# A nanobody against the ribonuclease P protein component

The target, the ribonuclease P protein component from Bacillota: MESIRKNDDFRLCYQQGRSCANRYLVLYVRKNGTDTSRIGISVSKKVGNSVVRHRIKRLVKESYRLHEKEFDSGSDYVVVGRRSADGASYQEIERALLALMKSTGSMNR

The starting nanobody (VHH): QVQLVESGGALVQPGGSLRLSCAASGRTDDILLVRWYRQAPGKEREWVAYINLEIDLTLYEDSVKGRFTISRDDARNTVYLQMNSLKPEDTAVYYCAAERVEGNTIKDYWGQGTQVTVSS

In silico complex, binder last:
Amino acid sequence: MESIRKNDDFRLCYQQGRSCANRYLVLYVRKNGTDTSRIGISVSKKVGNSVVRHRIKRLVKESYRLHEKEFDSGSDYVVVGRRSADGASYQEIERALLALMKSTGSMNR
Amino acid sequence: QVQLVESGGALVQPGGSLRLSCAASGRTDDILLVRWYRQAPGKEREWVAYINLEIDLTLYEDSVKGRFTISRDDARNTVYLQMNSLKPEDTAVYYCAAERVEGNTIKDYWGQGTQVTVSS
């Protein structure tokens, strides 16, 4: 699992990426010009305290890690945790991520 | 259903300032972000500024950095574009656009535009 580290790379996804959202998450997808996909996860302080934000990030990371072979290579994915993600179960986050990957055409099948 | 109305466009001299408003009405919950665009006569519409309401991030097109500032007033459901040090090149119709979560998708809403003219 490769991570997006630079703020400018998050910015490119927000500005140029395809987007899709549901109750729990927002997904931005941008082709990165390489063979390797990367993930970045953002959760605003408005969603909750550091414990809440860390939990949401951990659930998204785990869902991505377990399913990443099912996703297209060569994309930057930025996942934003929404307020309703506070208190969500792993299964709810997993379904939300997979639905967004499908809606953006990011599943390789 | 979201309606966006821009206001504040005017004729100003080079070096002047204007503040544009983008007022949202209707179902304004779940607006994720607002963008300002502009379109000069005979030119393609271009992005100017961006505010992401989920993550409190602002971004600007390079030619306006340091001169334009985007901000918000959540109580009034309004996003502002403060334009300082205006140049003739900034003459355009300015549009705001919002992205809102609707079910499992994002829907775009556009205002009708407000004219900014920078001329001596």

The site spans target strands and neighbouring helices and loops. The binder's CDR2 gathers Tyr50, Ile55 and Leu57 around target Tyr14, while CDR3 runs along target Ser19 to Ala21. Binder Asp30 and Glu54 form salt bridges with target Arg82. Numbering is sequential along each chain and follows no antibody scheme.

Every structure and binding outcome here comes from computation rather than experiment. Each mutant is compared with the template, the best design so far.

## Leucine 53 to phenylalanine, glutamate 99 to aspartate, valine 101 to alanine, isoleucine 106 to valine

Under these changes, predicted affinity rises sharply, and the mutant becomes the template. Binder Val101 rested against target Ala21, Asn22 and Arg82, whereas alanine only grazes Ala21 and Arg82. The other changed positions keep their contacts. Binder Asn104 gains hydrogen bonds to target Asn22 and Ser103, so smaller side chains may let CDR3 settle better, though this mutant cannot single out one change.

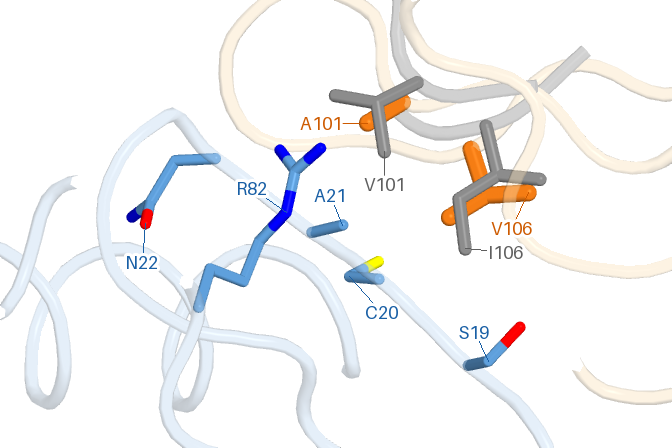
Isoleucine 106 to valine and valine 101 to alanine near target Ser19 to Asn22 and Arg82, with old side chains gray, new ones orange and target residues blue. The close-ups each come from a single predicted structure, whose polar contacts are dashed; the text counts only contacts that most of the models share.

## Alanine 101 to valine

When valine is modelled back at 101, the complex is greatly destabilized, and the template keeps alanine. Light contact with target Ala21 and Arg82 gives way to a binder that cannot be reliably placed. This reversal isolates position 101 and suggests that the loop has little room there for a branched side chain.

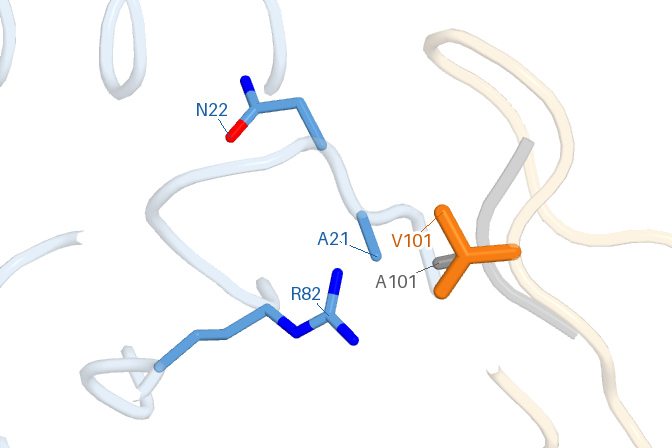
Alanine 101 to valine beside target Ala21, Asn22 and Arg82.

## Asparagine 52 to leucine

Leucine at 52 leaves the binder's predicted hold far looser, so asparagine stays. Binder Asn52 hydrogen-bonds to target Tyr28, while the mutant finds no convincing orientation. Leucine is similar in size but has no amide, which points to a need for the polar contact.

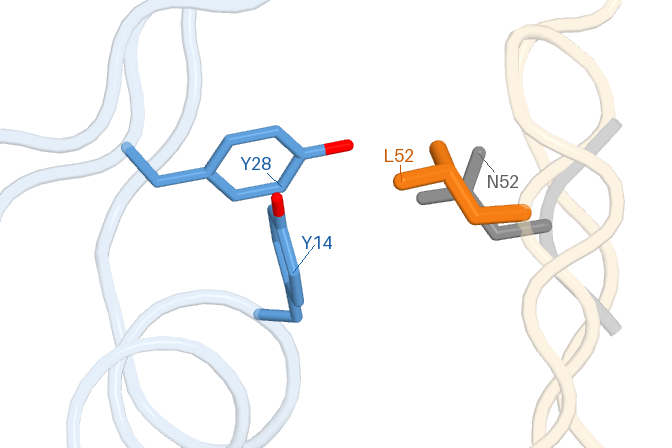
Asparagine 52 to leucine beside target Tyr14 and Tyr28.

## Leucine 33 to asparagine

With asparagine at 33, computed affinity goes up, and the change joins the template. Both side chains merely brush target Tyr28, so direct contacts do not explain the gain. Binder Phe53 acquires a backbone hydrogen bond to target Lys46, perhaps reflecting a small adjustment of the loops.

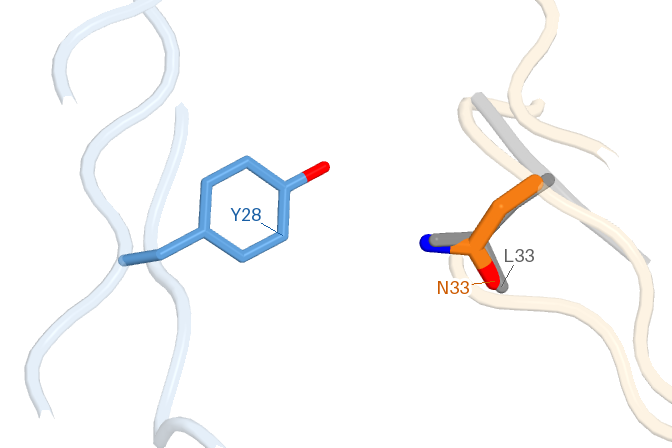
Leucine 33 to asparagine beside target Tyr28.

## Valine 34 to isoleucine, isoleucine 55 to leucine, alanine 101 to valine, valine 106 to isoleucine

When these changes are modelled, the complex is strongly destabilized, and none is kept. Binder position 34 still has no lasting target contact, and 55 and 106 retain their partners. Binder Val101 presses on target Ala21, while binder Asn104 loses its bonds to target Asn22 and Ser103. Valine 101, already harmful alone, is the likeliest cause.

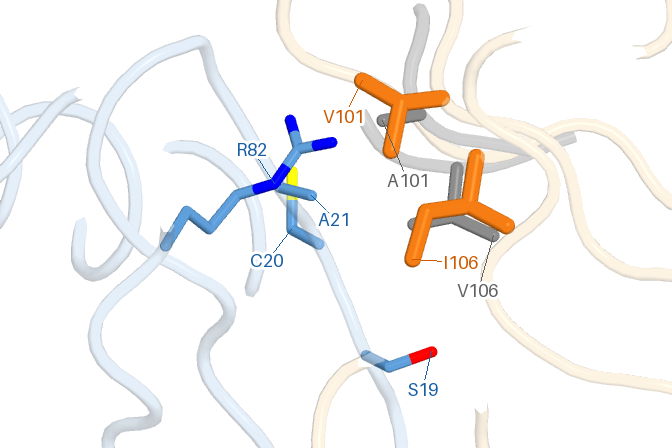
Valine 106 to isoleucine and alanine 101 to valine near target Ser19 to Ala21 and Arg82.

## Isoleucine 55 to histidine

Histidine at 55 leaves the expected hold much looser, and the template stands. Binder Ile55 lies against target Tyr14 and Val80, but with histidine no dependable complex emerges. A rigid, polar ring probably fits this hydrophobic patch poorly.

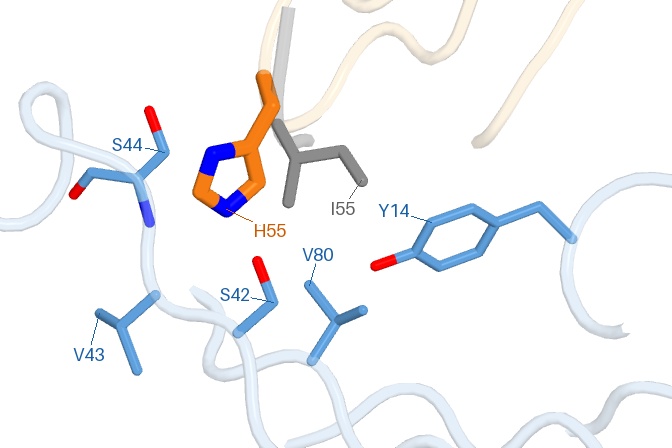
Isoleucine 55 to histidine, overlaid on the template's pose, among target Tyr14, Ser42 to Ser44 and Val80.

## Aspartate 30 to glycine, tyrosine 50 to leucine, isoleucine 55 to glutamine, aspartate 56 to glutamate

Under this set, predicted affinity falls steeply, and the mutant is dropped. Gly30 gives up the salt bridge to target Arg82, and Leu50 only skims target Tyr14 and Gln15. Gln55 trades target Val80 for a hydrogen bond to target Ser42, while Glu56 preserves the bridge to target Lys46.

Binder Asn33 and Arg35 gain hydrogen bonds, but binder Phe53 and Asn104 lose theirs. The new polar contacts apparently cannot repay the combined losses.

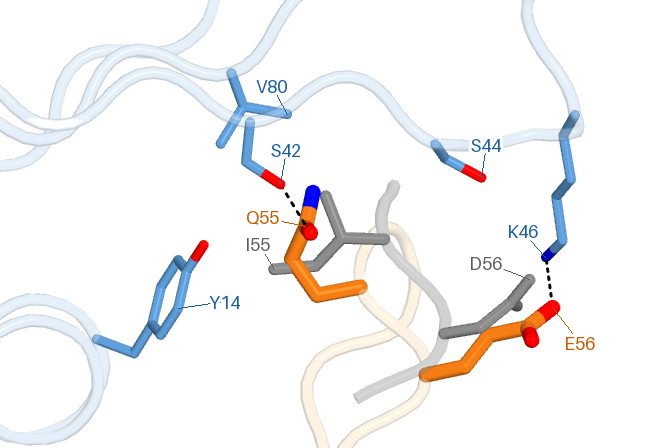
Isoleucine 55 to glutamine and aspartate 56 to glutamate near target Tyr14, Ser42, Lys46 and Val80.

## Aspartate 30 to asparagine, isoleucine 55 to valine, alanine 101 to valine, aspartate 108 to threonine

Modelled together, these changes destabilize the complex, and the template remains. Asn30 reduces the salt bridge with target Arg82 to a hydrogen bond. Val101 again leans on target Ala21 as binder Asn104 loses its bonds. Val55 keeps the old packing, and position 108 stays disengaged.

Binder Arg35 and Tyr50 gain bonds to the backbone of target Tyr14, and binder Arg72 no longer sits near the like charge of target Lys46, but the losses seem to weigh more.

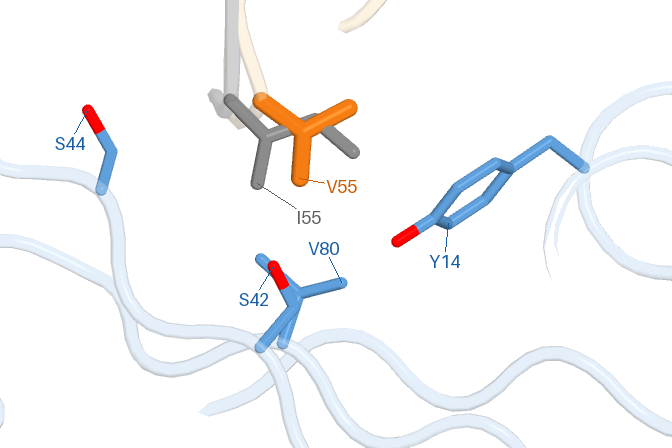
Isoleucine 55 to valine among target Tyr14, Ser42, Ser44 and Val80.

## Valine 106 to threonine

Threonine at 106 leaves the computed hold about as it was, and valine is retained. Packing along target Ser19 to Ala21 is replaced by hydrogen bonds to the backbone of Ser19 and Ala21. Threonine has nearly valine's shape, and this strand seems to accept either kind of contact.

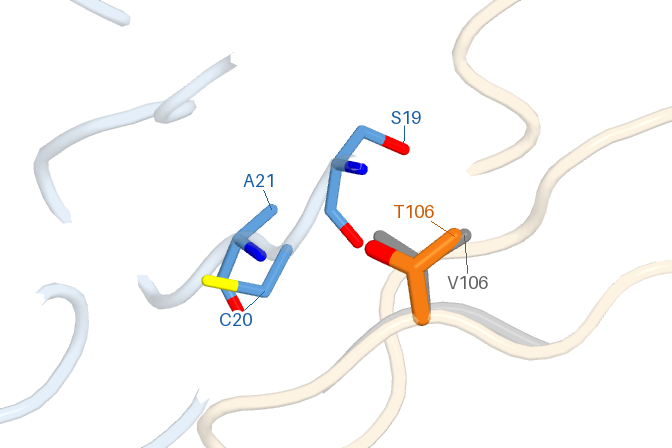
Valine 106 to threonine along target Ser19, Cys20 and Ala21.

## Isoleucine 55 to tyrosine

With tyrosine at 55, predicted affinity drops heavily, and the change is discarded. Where isoleucine fitted against target Tyr14 and Val80, tyrosine yields no trustworthy arrangement. Taken with histidine, this suggests a space too confined for rings.

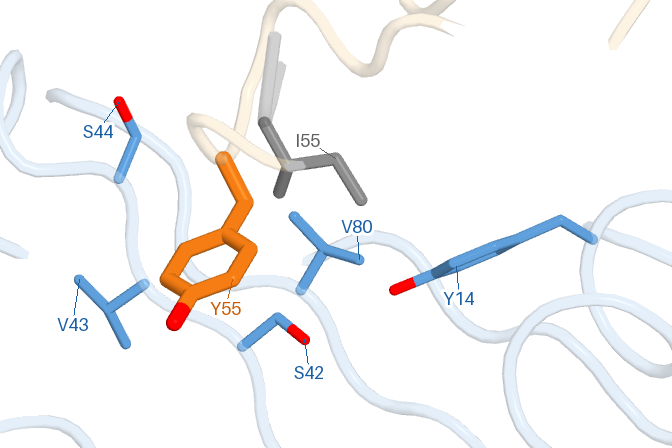
Isoleucine 55 to tyrosine among target Tyr14, Ser42 to Ser44 and Val80.

## Aspartate 56 to glutamine, asparagine 104 to phenylalanine, threonine 105 to leucine, valine 106 to methionine

When this mutant is modelled, the complex is severely destabilized, and the template is unchanged. The new contacts cannot be read because the binder's placement is uncertain. Gln56 lacks the charge that paired with target Lys46, and larger hydrophobic residues replace the CDR3 segment that met target Ser19 to Asn22 and Ser103. Either could be responsible.

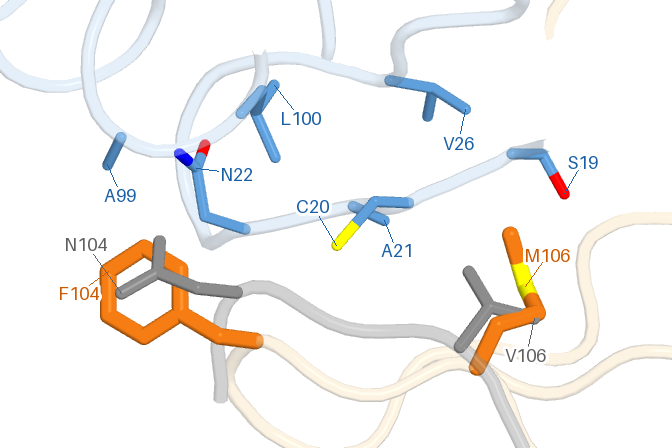
Asparagine 104 to phenylalanine and valine 106 to methionine near target Ser19 to Asn22, Ala99 and Leu100.

## Leucine 57 to tyrosine, leucine 59 to phenylalanine

This pair leaves the predicted hold looser, so both leucines stay. Tyr57 adds target Arg11 to its contact with target Tyr14, and Phe59 spreads from Arg11 to Tyr14 and Gln15 of the same helix. Yet binder Asn104 loses its bonds to target Asn22 and Ser103. Extra bulk against the helix may shift the binder at the expense of CDR3.

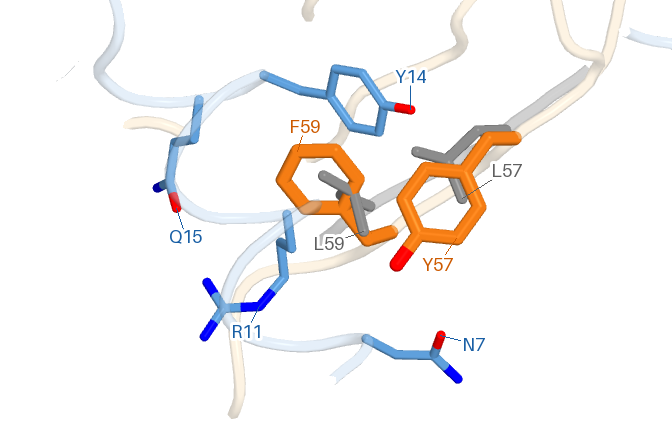
Leucine 57 to tyrosine and leucine 59 to phenylalanine near target Arg11, Tyr14 and Gln15.

## Leucine 32 to arginine, glutamate 54 to lysine

Under these two changes, expected affinity goes far down, and neither is adopted. In the template, Leu32 covers target Val26 and Glu54 pairs with target Arg82, whereas the mutant has no well-defined binding mode. Positive charge near Arg82 is plausibly repelled, though lost hydrophobic packing may also matter.

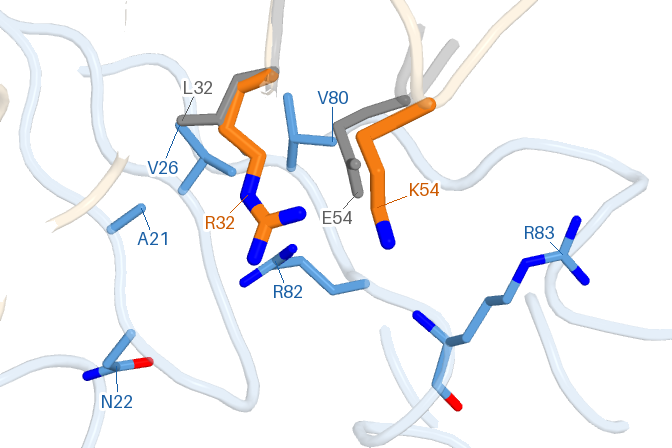
Glutamate 54 to lysine and leucine 32 to arginine, overlaid on the template's pose, near target Val26, Arg82 and Arg83.

## Isoleucine 55 to valine, aspartate 108 to threonine

When this pair is modelled, the complex is stabilized, and the mutant becomes the template. Val55 still meets target Tyr14 and Val80, and position 108 makes no persistent contact before or after. Binder Arg35 gains a hydrogen bond to the backbone of target Tyr14, while binder Val106 lets go of target Ala21.

The new bond may account for the gain, but neither change is isolated. Both appeared earlier alongside Asn30 and Val101, which implicates one or both of those companions in that loss.

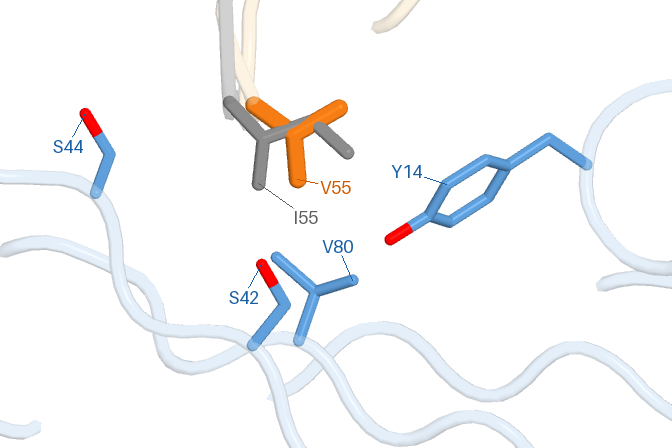
Isoleucine 55 to valine beside target Tyr14, Ser42, Ser44 and Val80.

## Aspartate 30 to glycine, asparagine 33 to leucine, phenylalanine 53 to leucine, valine 106 to isoleucine

These changes leave the modelled hold far looser and are set aside. Gly30 forfeits the salt bridge to target Arg82, and binder Arg35 loses its bond to target Tyr14. Binder positions 33 and 53 keep their contacts, while Ile106 reaches target Ala21 and Leu59 reaches target Gln15. The missing bridge is a reasonable suspect, as is undoing the helpful change at 33.

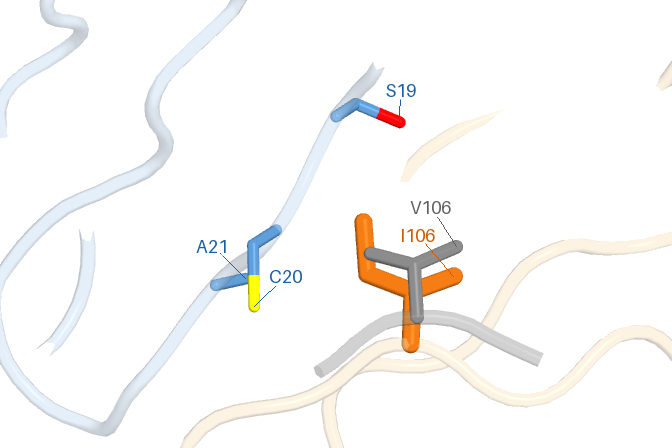
Valine 106 to isoleucine along target Ser19, Cys20 and Ala21.

## Valine 55 to leucine

With leucine at 55, predicted affinity holds roughly steady, and the template keeps valine. Leucine touches target Ser42 as well as Tyr14 and Val80, and binder Glu54 and Asp56 add packing against their salt-bridge partners. The extra contact brings no clear benefit, suggesting some latitude in size among aliphatic residues here.

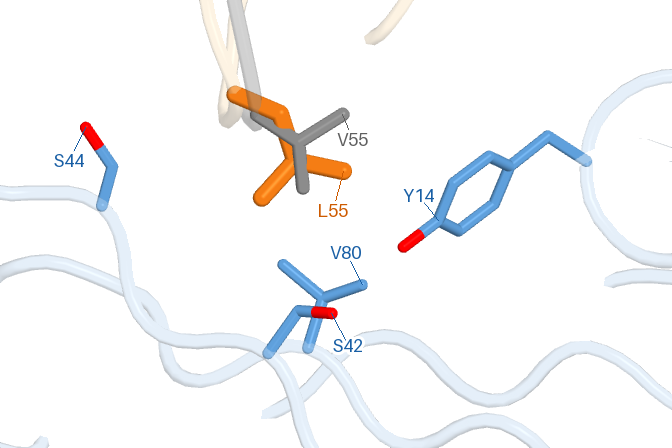
Valine 55 to leucine among target Tyr14, Ser42, Ser44 and Val80.

## Asparagine 33 to serine, valine 106 to isoleucine

When both changes are modelled, the complex is essentially unaffected, and neither is carried forward. Ser33 loses a faint contact with target Tyr28, and Ile106 regains target Ala21. Unless the two effects cancel, isoleucine 106 is unlikely to explain the earlier losses in mutants containing it.

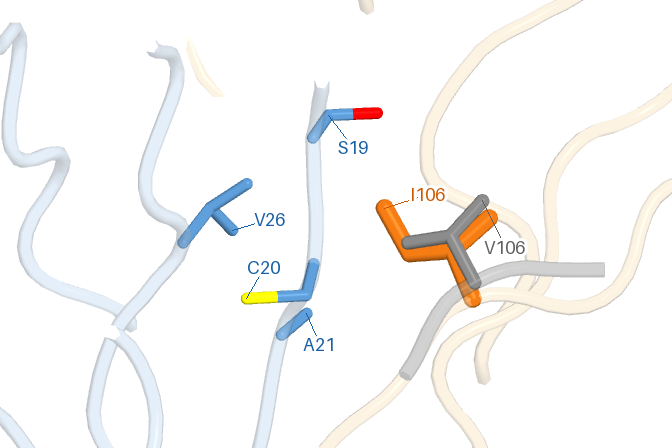
Valine 106 to isoleucine near target Ser19 to Ala21 and Val26.

## Aspartate 30 to glutamate, asparagine 52 to valine, asparagine 104 to phenylalanine, valine 106 to histidine

Under these changes, computed affinity plunges, and the template stands. Glu30 keeps the bridge to target Arg82, and His106 adds a bond to the backbone of target Ser19. Val52 exchanges its hydrogen bond to target Tyr28 for contact with target Tyr14. Phe104 keeps the backbone bond to target Ser103 but only rests against target Asn22 and Ala99.

Binder Leu32 gains target Ala21, while binder Arg35 and Phe53 lose their bonds and Val55 leaves target Tyr14. Replacing the asparagines probably costs most, though neither is tested alone here.

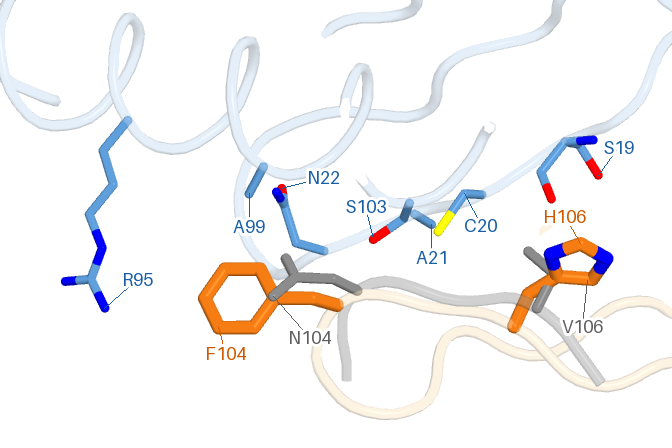
Asparagine 104 to phenylalanine and valine 106 to histidine near target Ser19 to Asn22, Ala99 and Ser103.

## The resulting design

The best design overall is: QVQLVESGGALVQPGGSLRLSCAASGRTDDILNVRWYRQAPGKEREWVAYINFEVDLTLYEDSVKGRFTISRDDARNTVYLQMNSLKPEDTAVYYCAADRAEGNTVKTYWGQGTQVTVSS

It carries Asn33, Phe53, Val55, Asp99, Ala101, Val106 and Thr108. It is predicted to bind far better than the starting nanobody, with a confidently modelled interface.

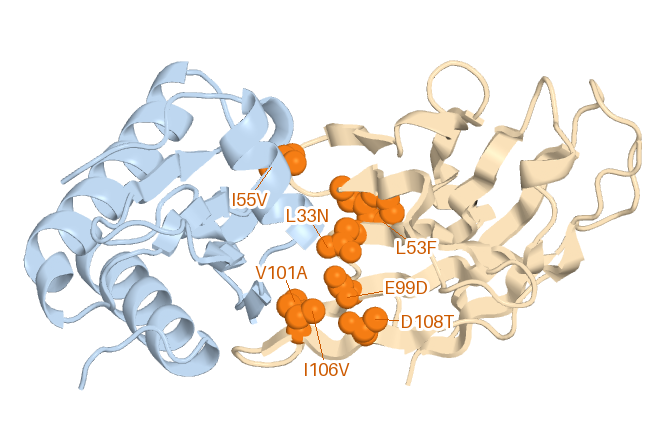
The whole final complex, with the target pale blue, the binder pale orange and side chains that differ from the start as orange spheres.

## What this target wants from a binder

The predictions favor a hydrophobic cluster of binder Tyr50, Val55 and Leu57 around target Tyr14, flanked by Leu32, Trp47 and Leu59 on target Val26, Gln15 and Arg11 respectively. Binder position 55 accepts valine, leucine or isoleucine.

They also favor acids facing the target's basic residues: binder Asp30 and Glu54 at Arg82, and Asp56 at Lys46, although the evidence comes from combined changes. Binder Asn52 supplies a hydrogen bond to target Tyr28, and a small polar residue suits binder position 33. In CDR3, the preferred arrangement has alanine at 101, Asn104 bonded to target Asn22 and Ser103, the Thr105 backbone paired with target Ala21, and a beta-branched residue at 106.

The binder features to avoid are rings at 55, valine at 101, hydrophobic replacements for Asn52 and aromatics at both 57 and 59. Less certainly, they include positive charge near target Arg82 and bulky residues at 104 to 106. In these models, added contact is worth little when it comes at the cost of established hydrogen bonds and salt bridges.